User: The target is Hypervirulence associated protein TUDOR domain-containing protein.
Target sequence: MTDGEKSLKKGDKVTWRSHGEDVHGTVQQKITKRTEAAGRTVAASPDDPQYRVKSDKSGRDAVHKPGALRHD
Starting antibody Fv, numbered sequentially along each chain: VH: EVKLDETGGGLVQPGRPMKLSCVASGFTFSKQLMNWVRQSPEKGLEWVAQIVTPIDDYETYYSDSVKGRFTISRDDSKSSVYLQMNNLRAEDMGIYYCTSDGRNDDYWGQGTLVTVSA VL: DVVMTQTPLSLPVSLGDQASISCRSSQSLLSDLGITFLHWYLQKPGQSPKLLIYKVSNRFSGVPDRFSGSGSGTDFTLKISRVEAEDLGVYFCSQLLELPITFGGGTKLEIK

Modelled complex:
Amino acid sequence: MTDGEKSLKKGDKVTWRSHGEDVHGTVQQKITKRTEAAGRTVAASPDDPQYRVKSDKSGRDAVHKPGALRHD
Amino acid sequence: EVKLDETGGGLVQPGRPMKLSCVASGFTFSKQLMNWVRQSPEKGLEWVAQIVTPIDDYETYYSDSVKGRFTISRDDSKSSVYLQMNNLRAEDMGIYYCTSDGRNDDYWGQGTLVTVSA
Amino acid sequence: DVVMTQTPLSLPVSLGDQASISCRSSQSLLSDLGITFLHWYLQKPGQSPKLLIYKVSNRFSGVPDRFSGSGSGTDFTLKISRVEAEDLGVYFCSQLLELPITFGGGTKLEIK
């Protein structure tokens, strides 16, 4: 419905680019308001949501806009 | 020492443009959300615009009262933020502050006065 | 928009008194990951606002420990345990959870 497959939910498997490589992980949370995660301020809003994701391999959190996440 | 230094205010006729500048030092500029906030006796403190960091693609946001007339921008190589104000109105009068907005800090400049007089 | 309501509007005190300022928001200021984005600012006469307390209760660098913030959800309080002359000015609360960022109307702390 949105830019590709942007209807993500907790538990969805996703892939994103990090340091020139694909990282596989799992959606943890949709972020629709300002917060702090992954060592930074996350400037999200209902119109510009972001997703907290966790790498399956490293267990580290990242936060990405829906356009940076590919649904697996 | 953190410093935010606004310039560019002054007297302007209604309908005319004005550009404000703010130069920052003493913190990692590219990691801070930057805002313009104005202060007037009638409305108190009023947020005007925000530009976010590079990690969030430099997205810009505006209060409804200025949307379509004002443009916020930043140049991280110069540690600067700008506010282009077009079609100024009497209700835009006030002291304009540049503010930085981080996780554990929040800094304000000294302000620059914008007077809109017919 | 989140409405911020401060009381009182004016707070006359004697030096050495305790002072208490209330701030209420029209909706919860709690973020998705448990951070409450409520800040307090002091604007001394002739100066710009300066950060006093961030995220409800954290004193900004250089702020004396006679200042304390508390509260949760929609109800917040700033306390000054012993007012000194340098504390006089206008205090503002602000929410930074949602745009537009909004401010309380201010509380002027002044000598009786």

Reply: Every structure and outcome here is a computed prediction, not a laboratory measurement.

User: Does light-chain D32→Q impair predicted binding?

Reply: No, it improves it, making this variant the current lead. In CDR-L1, aspartate hydrogen-bonds to target Q29 and the T32 backbone. Glutamine instead reaches the backbone of target K30, T32 and K33 and rests against I31. Its longer, neutral side chain probably suits this exposed backbone, although light-chain L33 loses touch with target Q29.

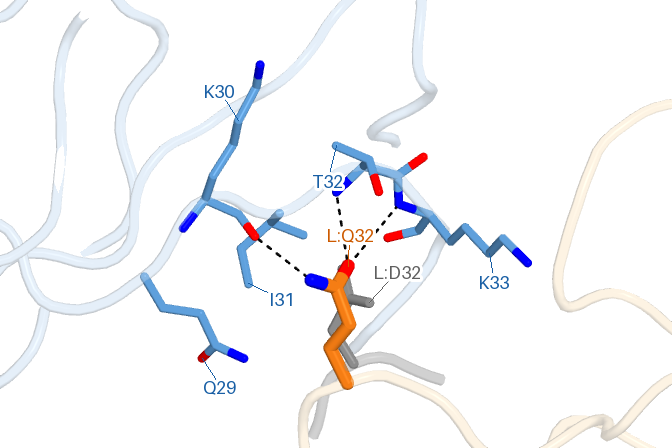
Light-chain D32→Q beside target K30 to K33, with the old side chain gray, the new one orange and target residues blue. Each close-up shows one of several predicted models, with close polar atoms joined by dashes; some don't hold up in repeat predictions, and the text doesn't count them.

User: Is light-chain L97→E predicted to strengthen or weaken binding?

Reply: Weaken it, so the lead stays. This CDR-L3 leucine lies against target K33 and shares a backbone hydrogen bond with R34. Glutamate only grazes them, despite their opposite charge. The heavy chain gains contacts, but light-chain S31 and L33 release target T35 and R52.

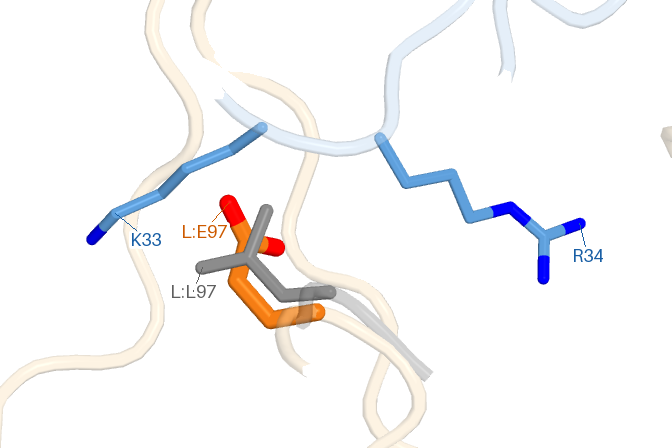
Light-chain L97→E near target K33 and R34.

User: Is complex formation favoured or disfavoured by light-chain L97→D?

Reply: Disfavoured in the prediction, and it is dropped. Aspartate does form a salt bridge with target K33, but leucine's contacts go, as do the same light-chain S31 and L33 contacts. Either acid seems to unsettle the neighbouring CDR-L1.

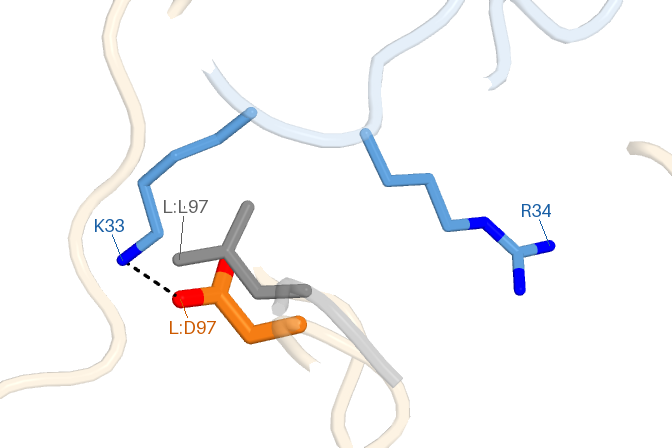
Light-chain L97→D near target K33 and R34.

User: Do heavy-chain R103→L and light-chain L96→E impair binding?

Reply: Yes, predicted binding is impaired, and the lead stands. In CDR-H3, leucine keeps arginine's contact with target E36, G39 and R40 but cannot hydrogen-bond to the G39 backbone. In CDR-L3, glutamate loses leucine's faint touch on target R34. Other residues pick up R34, while heavy-chain contacts with target A43, D48 and K65 are lost. Neither mutation can be blamed alone.

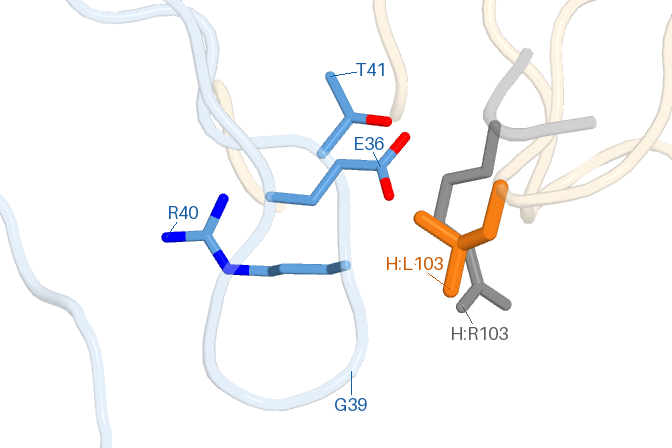
Heavy-chain R103→L beside target E36, G39 and R40.

User: Do heavy-chain D56→N and light-chain K55→N strengthen or weaken predicted binding?

Reply: They weaken it greatly and are discarded. D56 in CDR-H2 forms a salt bridge with target R40 and hydrogen bonds with A43, Q50 and K65, while K55 in CDR-L2 pairs with target E36. The variant has no reliably placed complex, so its contacts are unknown. Removing both charges is a plausible cause.

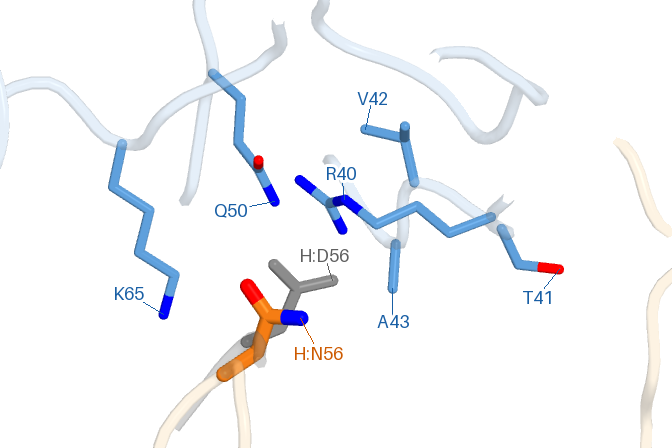
Heavy-chain D56→N, overlaid on the earlier design's pose, near target R40, A43, Q50 and K65.

User: Is complex formation favoured or disfavoured by heavy-chain E59→D with heavy-chain R103→L?

Reply: Favoured in the prediction, and both enter the lead. In CDR-H2, the shorter aspartate keeps the salt bridge to target K65 without crowding the like-charged D48. L103 again covers target E36, G39 and R40 without arginine's hydrogen bond, and light-chain Q32 adds a bond to target T32. Reduced repulsion may explain the gain, but neither mutation is tested alone.

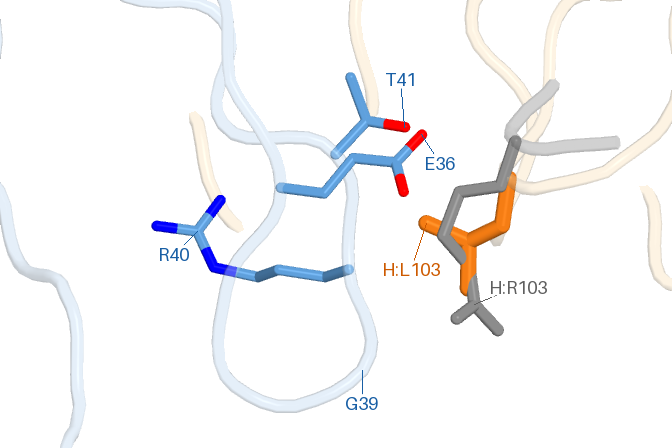
Heavy-chain R103→L against target E36, G39 and R40.

User: Do heavy-chain L103→Y and light-chain E98→Y impair predicted binding?

Reply: Yes, so the lead is unchanged. Y103 keeps target E36 and R40 but loses G39. In CDR-L3, Y98 still lies along target K33, with a hydrogen bond replacing the salt bridge. Light-chain L97 also trades its backbone bond to target R34 for simple contact. Added bulk or lost charge could be responsible.

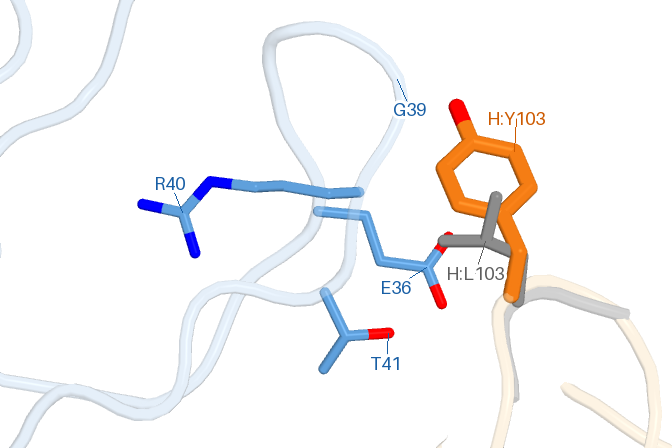
Heavy-chain L103→Y near target E36, G39 and R40.

User: Is heavy-chain V52→T with light-chain G34→D, L97→V and I101→L predicted to strengthen or weaken binding?

Reply: Strengthen it, and all four join the lead. Their own contacts do not explain why. Heavy-chain T52 in CDR-H2 loosens on target A43. Light-chain V97 gives up target K33 and only brushes R34, and light-chain positions 34 (CDR-L1) and 101 (CDR-L3) have no lasting target contact before or after.

The effect may be indirect, since CDR-L1 rearranges its bonds. Light-chain S31 switches from target T35 to the R34 backbone, while light-chain Q32 drops its added bond to target T32 and gains a backbone bond to T35.

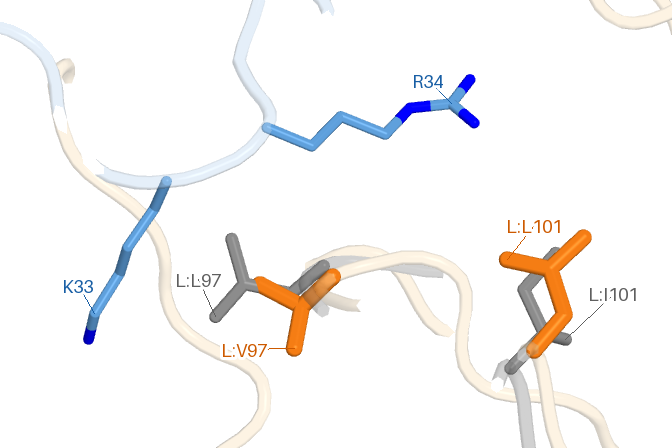
Light-chain L97→V and I101→L, with target K33 and R34.

User: Is complex formation favoured or disfavoured by heavy-chain L33→T?

Reply: The prediction disfavours it, and the lead keeps leucine. This CDR-H1 side chain rests on target T41, which the shorter, more polar threonine no longer holds. A new backbone bond from light-chain L96 to target R34 apparently does not compensate.

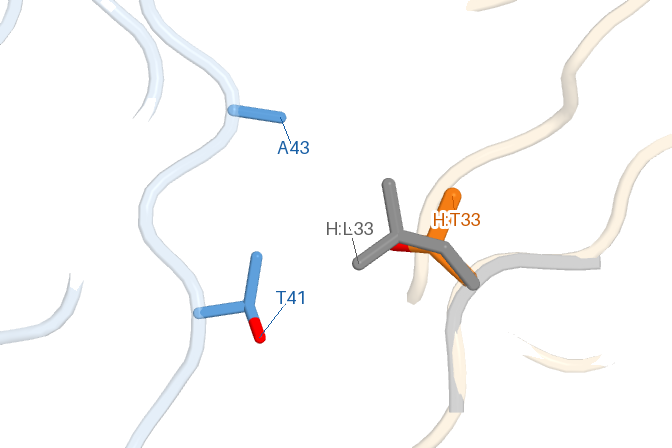
Heavy-chain L33→T near target T41 and A43.

User: Does heavy-chain L33→P impair binding?

Reply: Yes, it is predicted to, and leucine stays. Proline still touches target T41, and the light chain gains contacts with target A37 and R34, so contacts alone do not explain this. With the threonine result, it suggests that leucine's particular size and shape matter.

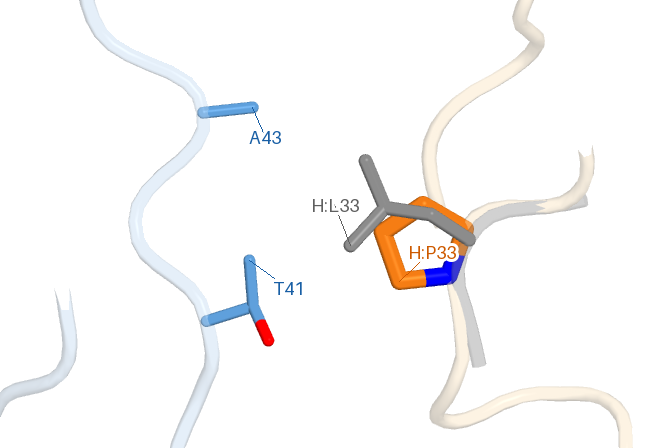
Heavy-chain L33→P near target T41 and A43.

User: Does light-chain F37→S strengthen or weaken predicted binding?

Reply: It weakens it sharply and is rejected. The CDR-L1 phenylalanine spans target R34, T35 and E36, whereas serine keeps hold of none. The same light-chain gains appear as with proline, but they probably cannot replace the ring's broad surface.

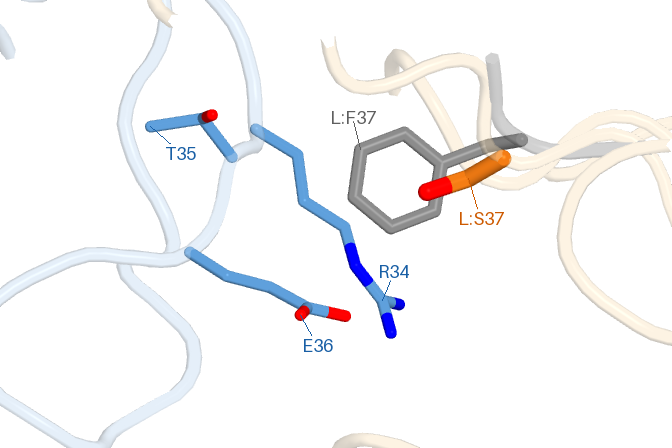
Light-chain F37→S beside target R34, T35 and E36.

User: Is complex formation favoured or disfavoured by heavy-chain D57→T, D59→N and D101→N with light-chain L96→F?

Reply: Strongly disfavoured in the prediction, so the lead holds. Heavy-chain D57 and D59 in CDR-H2 form salt bridges with target K65, as D101 in CDR-H3 does with target R34. Each becomes a neutral hydrogen bond. Light-chain F96 leans on R34, as leucine does in the current lead. Lost charge pairing is the likeliest cause, though no mutation is isolated.

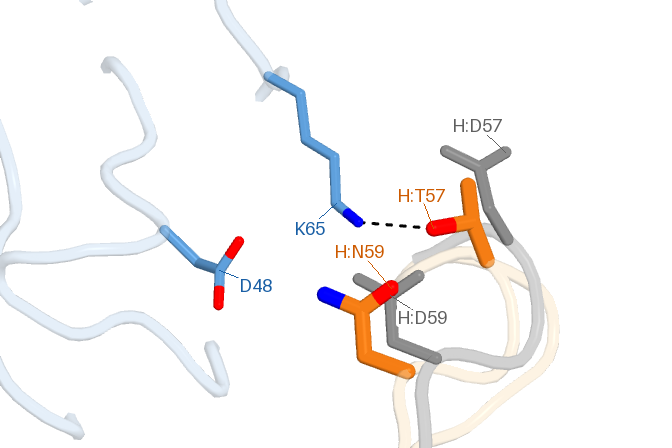
Heavy-chain D59→N and D57→T near target D48 and K65.

User: Do heavy-chain Q32→Y, D59→E and D101→E with light-chain V97→L impair binding?

Reply: Yes, predicted binding falls steeply, and none is kept. Heavy-chain position 32 in CDR-H1 stays clear of the target, and light-chain L97 only skims target R34, like valine. Both glutamates keep their salt bridges, but E59 again approaches target D48. CDR-L1 also reverts to its earlier hold on target T35, and light-chain L96 leaves R34. Preserving charge is apparently not enough.

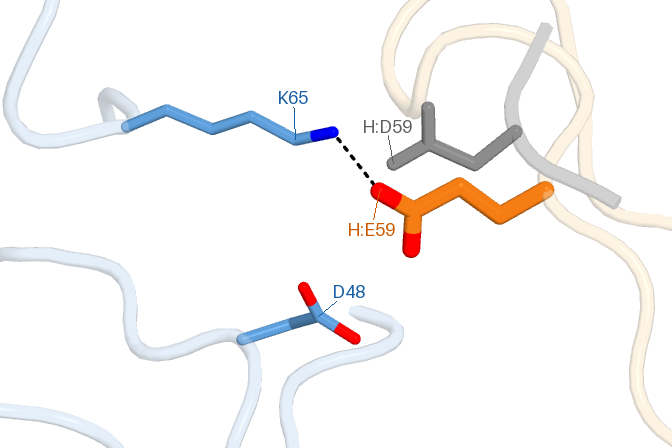
Heavy-chain D59→E near target D48 and K65.

User: Are heavy-chain D57→Q, G102→A and L103→F with light-chain I35→N predicted to strengthen or weaken binding?

Reply: Weaken it greatly, leaving the lead in place. Heavy-chain Q57 loses the salt bridge to target K65. In CDR-H3, A102 keeps only glycine's faint contact with target T41, losing R34 and E36, and F103 keeps E36 but loses R40. In CDR-L1, N35 exchanges isoleucine's contact with target E36 for a hydrogen bond to T35, and light-chain F37 slips off target R34. Any of these losses could contribute.

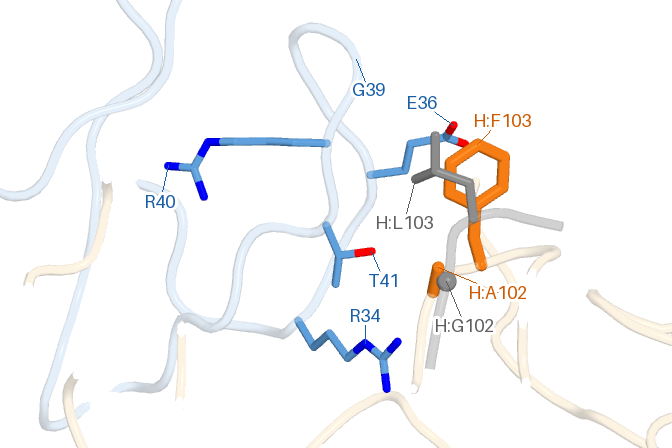
Heavy-chain L103→F and G102→A near target R34, E36, R40 and T41.

User: Is complex formation favoured or disfavoured by light-chain S31→Y and I35→S?

Reply: The prediction strongly disfavours it, and neither is adopted. Y31 replaces serine's bond to the target R34 backbone with bonds to T32 and K33, and lies against K33 and T35. Light-chain Q32 loses its bonds to those same residues, suggesting that tyrosine displaces it. S35 hydrogen-bonds to target E36 instead of offering a nonpolar surface. New light-chain bonds to target Q29 and K33 do not appear to offset this.

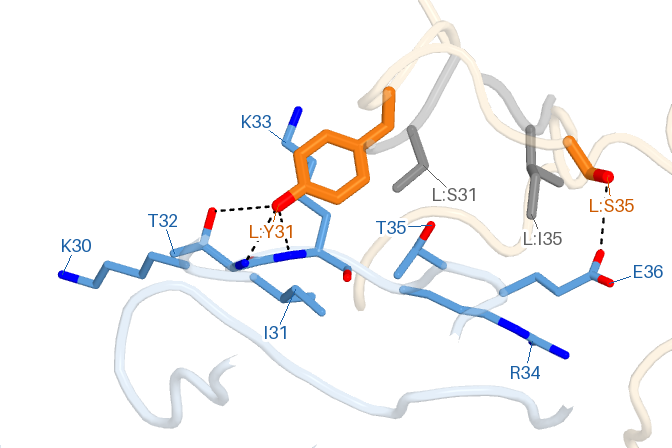
Light-chain S31→Y and I35→S along target K30 to E36.

User: Which design is best overall, and what does this target want?

Reply: The best carries heavy-chain V52→T, E59→D and R103→L with light-chain D32→Q, G34→D, L97→V and I101→L. It is predicted to bind far better than the start, with a confidently modelled interface.
Final sequence: VH: EVKLDETGGGLVQPGRPMKLSCVASGFTFSKQLMNWVRQSPEKGLEWVAQITTPIDDYDTYYSDSVKGRFTISRDDSKSSVYLQMNNLRAEDMGIYYCTSDGLNDDYWGQGTLVTVSA VL: DVVMTQTPLSLPVSLGDQASISCRSSQSLLSQLDITFLHWYLQKPGQSPKLLIYKVSNRFSGVPDRFSGSGSGTDFTLKISRVEAEDLGVYFCSQLVELPLTFGGGTKLEIK

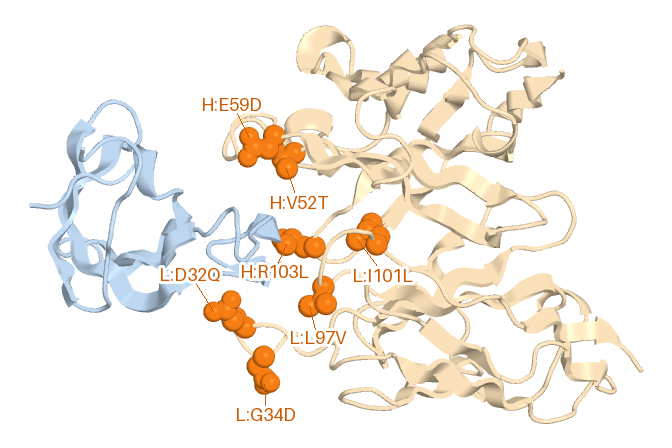
The final complex, with the target pale blue, the binder pale orange and side chains that differ from the start as orange spheres.

The predictions favour short acids facing the target's basic residues: heavy-chain D56 at R40, D57 and D59 at K65, and D101 at R34, with light-chain K55 complementing target E36. They also favour light-chain Q32 along the target's K30 to K33 backbone, beside a small S31. Nonpolar surfaces complete the interface: light-chain F37 across target R34 to E36, light-chain I35 and L96 at E36 and R34 respectively, heavy-chain L33 at T41, and heavy-chain I55 and L103 at R40.

The single mutations argue against acids at light-chain 97 and against shrinking light-chain F37 or heavy-chain L33. Less certainly, because the mutations come in groups, the predictions argue against neutralising the heavy-chain aspartates, extending an acid toward target D48, placing aromatics at heavy-chain 103 or light-chain 31, and making light-chain 35 polar.